# A nanobody against a winged helix DNA-binding protein

The surface this nanobody covered ran across the helices, strands and neighbouring loops of its target, a winged helix DNA-binding protein from Nitrososphaerota. It offered a mixture of aromatic, nonpolar and charged side chains. All structures and binding effects here came from computation, not measurement.

Here is the target: MEDYLEVVYELVRRKGYATTVDISDYLNVSSPSVTSMMKKLDEKGFLRYEKYRGMSLTDEGIEVAKAMHKRHGILADFFRMIGVQNDIANEDAEGIEHHLHPETLKKLEEFVNSHKLAEKT

And here is the starting nanobody: QVQLQESGGGLVQAGGSLRLSCAVSGITASDLMMYWYRQAPGKQRELVAIIFIDGTTRYADSAKGRFTISRDNTKNTVYLQMDNLKPEDTAVYYCNAEHDFDAYWGQGTQVTVSS

Predicted complex (target, then binder):
């Protein structure tokens, strides 16, 4: 579910629209599977269909997608701080962002932010 | 049932023009997101043009300035006007529609641009 919201968010940010085809290609899943998941996310209030742009995220859907994007950024920043190359940091962040408990993510965010503040002092 | 039928493909010389049609039945075309895609042999399918429900249009960079998507509500038909055609425009062209999250496809029409 969260992966689909993040993909829709990024596609709309980058291109101004997202299609069922785009999502199917990005996630490497079948078009019927995409349609089924999009309908579930609409029922849950995370997506809607708009006349001037097609599918879009609701405010609730945007909050979930932003939280996922922020988690990715925090993890990638942490990996870069310990010396991991940009490309590898991003791949590893993508690979583990769904496998951490909220407490661990919160502590990592605090660490990353405190490190940035120490640099400015 | 929603059906999409493409027509207007064929062989044309470089610099020429074609107009593709996508006849829509089973639903009002102005309630649909409508797309034109194309796929050349051995290549990924690519988006060419979009017409949104409100009539706003968007184009891929390869199509800007040469192709025009439009909708005729009285004929329930969407068009792709293709001008100044080039050999690299050779592909099967597909119309695609979305109503909410359901997607519908035509069977495609071949466009071949000879030098």
């Amino acid at each position: 579910m969260e992966d689909y919201l993040e993909v829709v968010y990024e596609l709309v940010r980058r291109k101004g629209y997202a299609t069922t085809v785009d999502i199917s290609d990005y996630l490497n899943v079948s078009s019927p599977s995409v349609t089924s998941m999009m309908k579930k996310l609409d029922e849950k209030g995370f997506l809607r269909y708009e006349k001037y742009r097609g599918m879009s995220l609701t405010d609730e859907g945007i909050e979930v997608a932003k939280a996922m994007h922020k988690r990715h950024g925090i993890l990638a920043d942490f990996f870069r701080m310990i010396g991991v190359q940009n490309d590898i940091a991003n791949e590893d962040a993508e690979g583990i962002e769904h496998h951490l408990h909220p407490e661990t993510l919160k502590k990592l965010e605090e660490f990353v932010n405190s490190h940035k503040l120490a640099e400015k002092t | 049932q929603v059906q999409l039928q493409e027509s207007g493909g064929g062989l044309v010389q470089a610099g020429g023009s074609l107009r593709l049609s996508c006849a829509v039945s089973g639903i009002t075309a102005s309630d649909l997101m409508m797309y034109w895609y194309r796929q050349a042999p051995g290549k990924q399918r690519e988006l060419v043009a979009i017409i949104f429900i409100d009539g706003t249009t968007r184009y891929a960079d390869s199509a800007k300035g040469r192709f025009t998507i439009s909708r005729d509500n009285t004929k329930n038909t969407v068009y792709l006007q293709m001008d100044n055609l080039k050999p690299e425009d050779t592909a099967v062209y597909y119309c695609n529609a979305e109503h909410d999250f359901d997607a519908y496809w035509g069977q495609g029409t071949q466009v071949t641009v000879s030098s």

Numbering runs sequentially along each chain, not by an antibody scheme. At the outset, the binder's CDR2 loop lay against target Y17 and K51 to R53, while CDR3 reached target T20, Y49 and the helix from T35 to D42. Each trial made its swaps in the best design so far.

1. With I53->V, T56->M and F101->Y, affinity was estimated to be higher than at the start, and all three swaps were carried forward. Binder Y101 kept the old ring's packing and added hydrogen bonds, including to target D42 and the backbone of R48 and Y49. Binder M56 reached target R53, while V53 lost a backbone bond to target K51 but touched Y52. Tyrosine's hydroxyl plausibly suited this partly polar pocket, though no swap was tested alone.

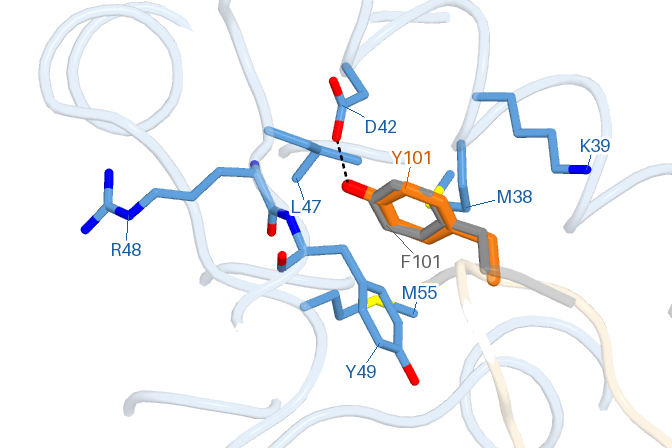
F101->Y near target M38, D42 and Y49, with the old side chain gray, the new one orange and target residues blue. Each close-up shows one of several predicted models, with close polar atoms joined by dashes; the text counts only contacts that most of the models share.

2. With D54->S, E98->D and A103->D included, the binder was predicted to fall far short of the best design so far. No reliable pose emerged. Binder D54 had formed a salt bridge with target R53, and binder E98 had hydrogen-bonded to target T20 and Y49. Serine lacks the charge and aspartate may have lacked the reach, while the third swap put a charge where alanine had rested on target T20.

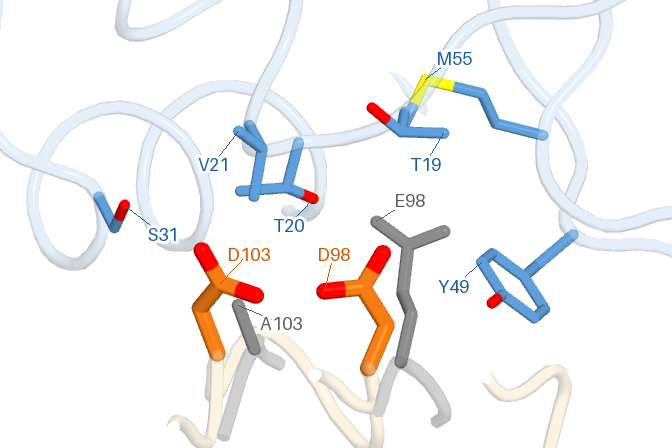
E98->D and A103->D laid onto the earlier pose, near target T19, T20 and Y49.

3. The complex bearing F52->G was predicted to be looser than with the best design so far. The ring had rested on target R53, and without it the binder could not be placed with confidence. Glycine probably cost packing and made the loop more flexible.

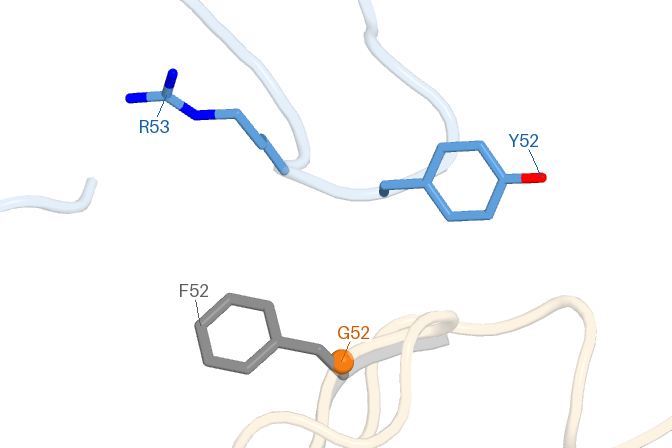
F52->G beside target Y52 and R53.

4. The D100->Y variant was modelled as about as good a binder as the best design so far, and was not kept. Aspartate had only grazed target K39 and Y49. Tyrosine lay against that Y49, and binder V53 gained a backbone bond to target Y52, but the added contacts brought no clear benefit.

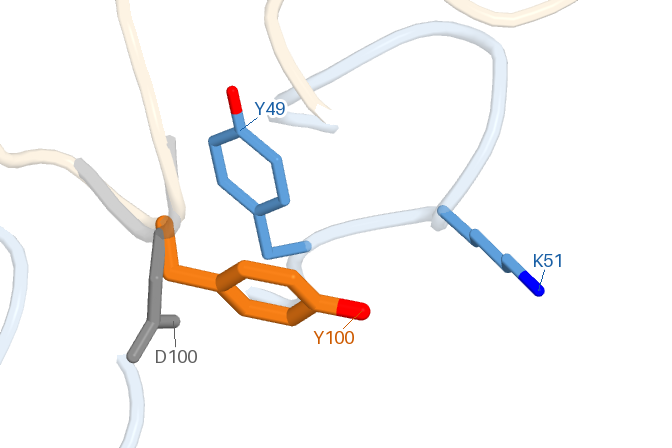
D100->Y beside target Y49 and K51.

5. The Y35->R variant's affinity was estimated to exceed that of the best design so far, and the swap was kept. Arginine preserved the packing against target T19 and added a hydrogen bond to it. Binder M33 and E98 also settled against that threonine, and binder F52 against target Y17, so the gain may have come from a better fit nearby.

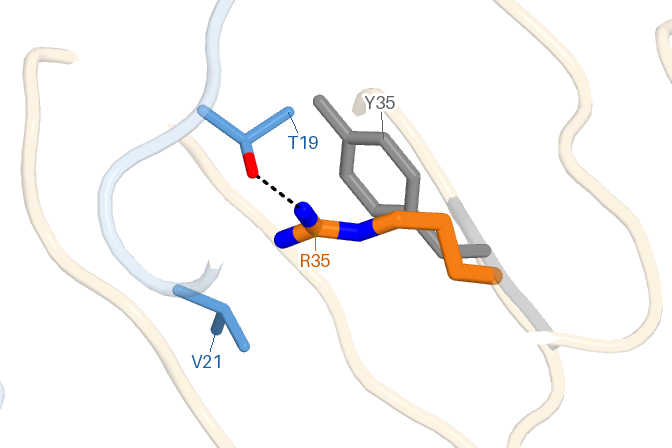
Y35->R beside target T19 and V21.

6. Carrying E98->L, D100->Q and Y101->F, the binder was expected to underperform the best design so far by a wide margin. Its placement was uncertain. Leucine could not replace glutamate's side-chain hydrogen bonds to target T20 and Y49, and phenylalanine had no hydroxyl to offer target D42. Those losses seemed likelier causes than the change at the lightly engaged binder position 100.

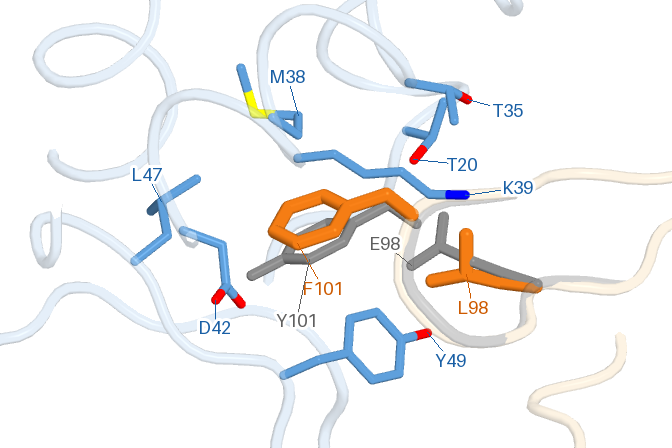
Y101->F and E98->L laid onto the earlier pose, near target T20, D42 and Y49.

7. With D54->N and Y101->Q, the computed complex was far looser than with the best design so far. It had no dependable pose. Asparagine gave up the charge that had paired with target R53, and glutamine gave up the ring that had lain against target M38, Y49 and M55. Either could have mattered.

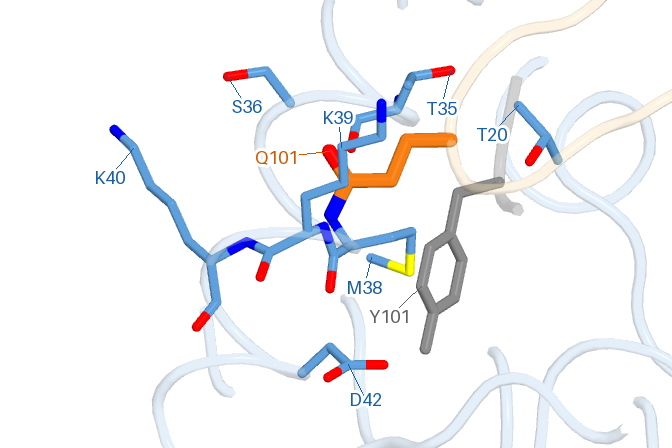
Y101->Q laid onto the earlier pose, near target T35, M38, K39 and D42.

8. The variant with M33->L, R35->E and E98->Y was predicted to be a much worse binder than the best design so far. All three original residues had touched target T19, and no convincing arrangement replaced theirs. A reversed charge, or a bulky ring displacing glutamate's hydrogen bonds, may have disrupted this patch.

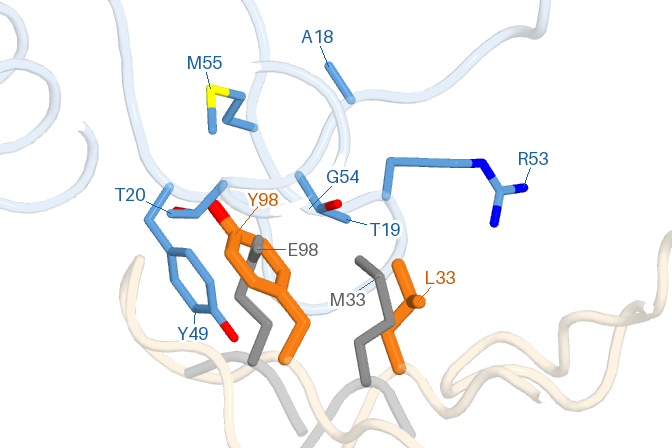
E98->Y and M33->L near target T19, T20 and Y49.

9. Affinity with M56->E and R58->W was estimated to be far below that of the best design so far. Methionine had lain along target R53, and arginine had bonded to the backbone of target K15. Glutamate might seem a natural partner for that R53, but with no trustworthy pose and tryptophan arriving too, the cause stayed open.

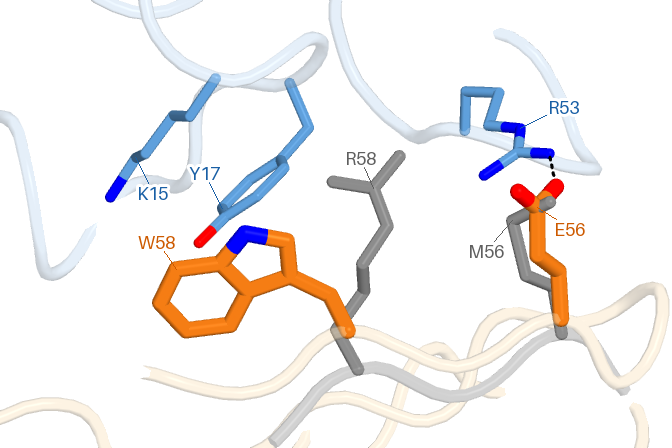
R58->W and M56->E near target K15, Y17 and R53.

10. With R58->T, D100->F and D102->L in place, the binder was predicted to trail the best design so far. Phenylalanine gained packing and a backbone bond with target Y49, and leucine exchanged a salt bridge to target K39 for contact with T35. But threonine lost the bond to target K15, and binder E98 lost its bond to target Y49. The losses apparently outweighed the gains.

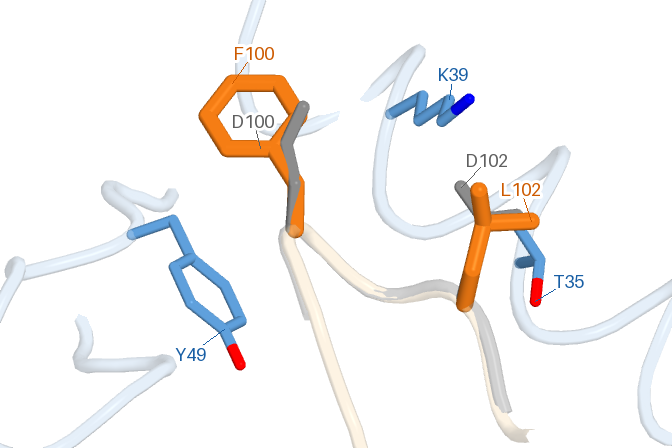
D100->F and D102->L near target T35, K39 and Y49.

11. The complex bearing R35->P and D102->V was modelled as tighter than with the best design so far, and both swaps were carried forward. Proline gave up arginine's hold on target T19, while valine traded the salt bridge with target K39 for packing against T35. Neither polar contact was indispensable, then. Valine may have suited that threonine's methyl group, but the contacts did not really explain the gain.

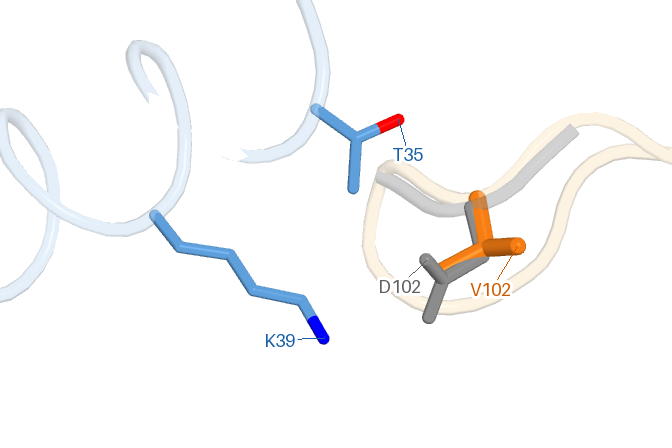
D102->V beside target T35 and K39.

12. The variant with M56->D, E98->T and Y101->G was computed to bind far worse than the best design so far. Its pose was unresolved. All three side chains became shorter, probably withdrawing at once from target R53, from T20 and Y49, and from the pocket around M38.

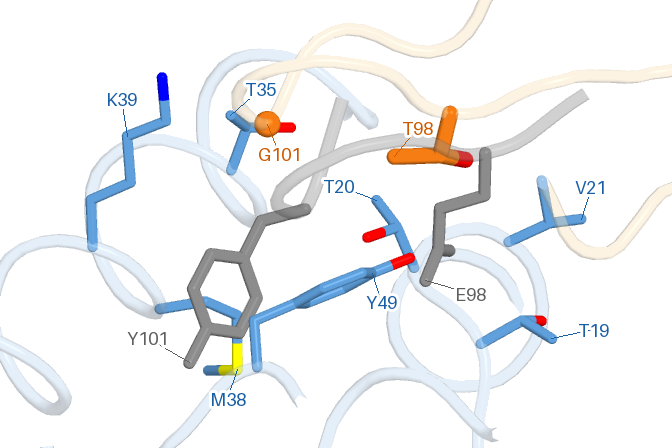
Y101->G and E98->T laid onto the earlier pose, near target T20, M38 and Y49.

13. The Y101->A variant's estimated affinity was far lower than that of the best design so far. No clear pose was found, and this time a single swap was responsible. Alanine presumably could neither fill the space among target M38, K39, Y49 and M55 nor bond to D42.

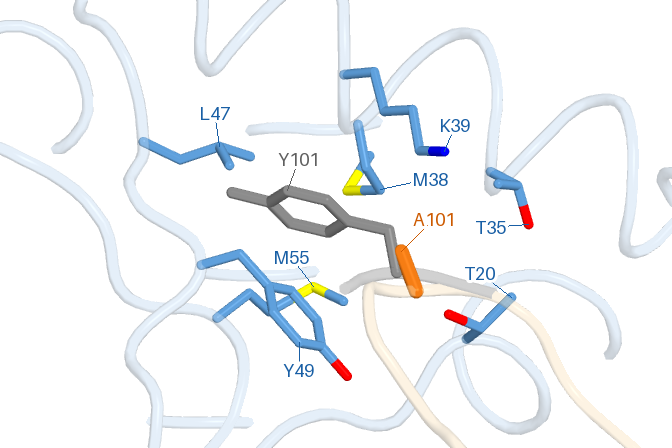
Y101->A among target M38, K39, Y49 and M55.

14. With E98->L alone, the binder was expected to lag far behind the best design so far. It could not be positioned reliably. Leucine is similar in bulk to glutamate but nonpolar, which pointed to the hydrogen bonds with target T20 and Y49 as the important loss.

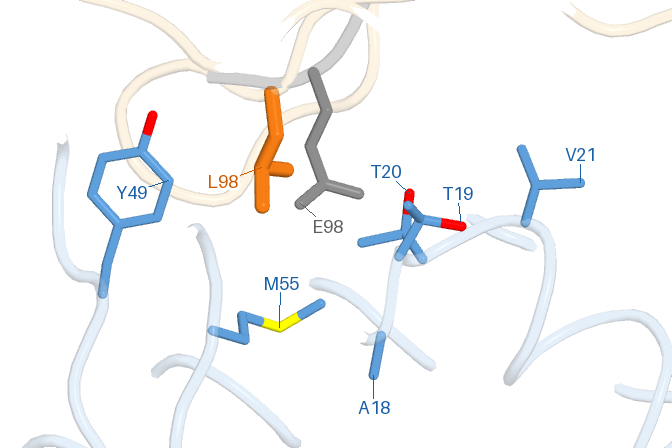
E98->L near target T19, T20 and Y49.

15. The complex bearing F52->Y was predicted to be much looser than with the best design so far. Phenylalanine had pressed against target Y17 and R53, whereas tyrosine only brushed Y17. Binder Y37 and I50 also lost their packing, although new polar contacts formed elsewhere. The extra hydroxyl perhaps fitted poorly and shifted the binder.

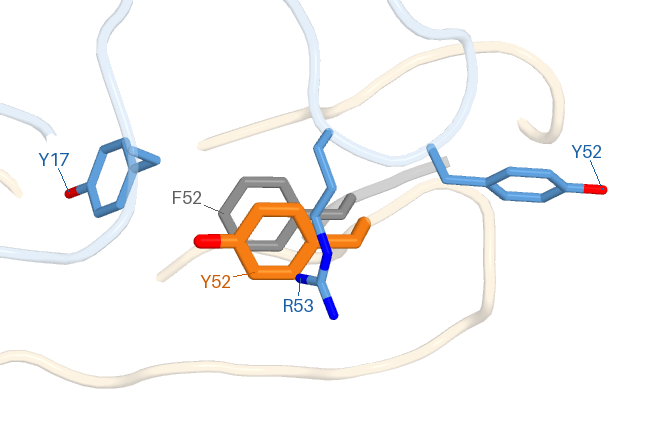
F52->Y among target Y17, Y52 and R53.

16. The variant with F52->Y, V53->L and D54->E was modelled as a far poorer binder than the best design so far. The ring left target Y17, leucine lost the backbone bond to target Y52, and glutamate lost the salt bridge to target R53. Keeping each residue's general character while enlarging it seemed to spoil the loop's fit.

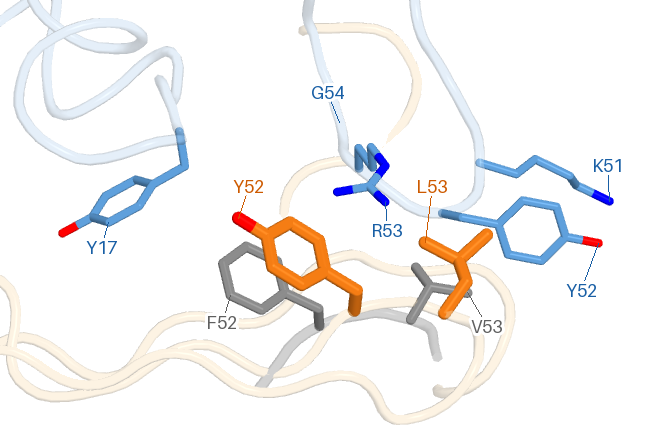
F52->Y and V53->L near target Y17, K51, Y52 and R53.

17. With I50->Y, R58->Y and Y101->L, estimated affinity fell far below that of the best design so far. No credible pose remained. The new rings may have disturbed contacts with target Y17 and K15, and leucine lacked both the flat face and the hydroxyl of binder Y101.

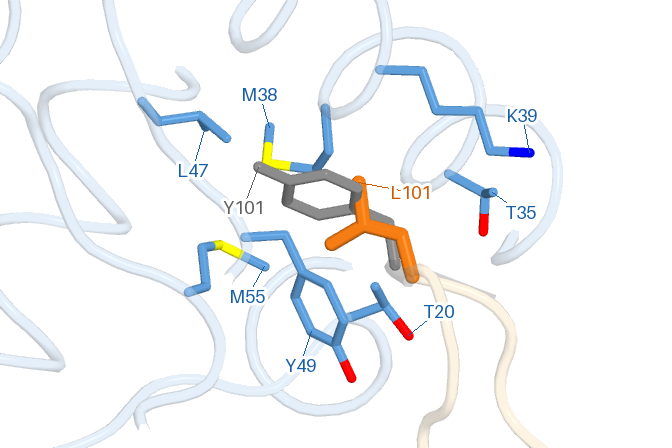
Y101->L among target M38, K39, Y49 and M55.

18. With V102->I included, the binder was predicted to track the best design so far closely, and valine stayed. Packing moved from target T35 to K39, suggesting that either branched side chain could serve here.

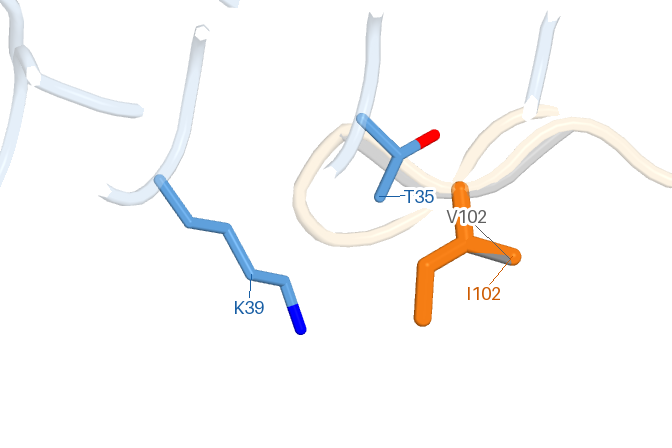
V102->I beside target T35 and K39.

The best design overall came from trial 11 and carried Y35->P, I53->V, T56->M, F101->Y and D102->V. It was predicted to bind far better than the start, with moderate confidence in its modelled interface.

Here is its sequence: QVQLQESGGGLVQAGGSLRLSCAVSGITASDLMMPWYRQAPGKQRELVAIIFVDGMTRYADSAKGRFTISRDNTKNTVYLQMDNLKPEDTAVYYCNAEHDYVAYWGQGTQVTVSS

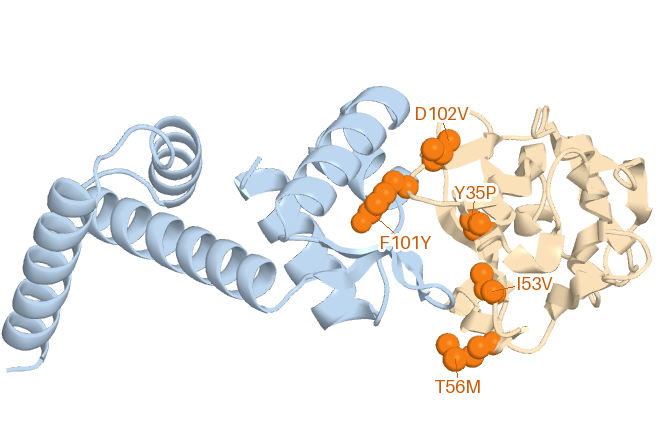
The whole final complex, with the target pale blue, the binder pale orange and side chains that differ from the start as orange spheres.

So what did this target want? Above all, the predictions favored two CDR3 anchors: glutamate at 98, hydrogen-bonding to target T20 and Y49, and tyrosine at 101, filling the pocket by target M38 and M55 while bonding to D42. In CDR2 they favored phenylalanine at 52, against target Y17 and R53.

Combined swaps gave less direct support to binder V53, to D54 and M56 beside target R53, and to binder R58 at the target's backbone. There was more freedom at binder position 100, which took aspartate or tyrosine, at 102, which took valine or isoleucine, and at 35, which needed no steady target contact. The predictions argued against shrinking binder Y101, making E98 nonpolar, and either removing the F52 ring or adding a hydroxyl to it.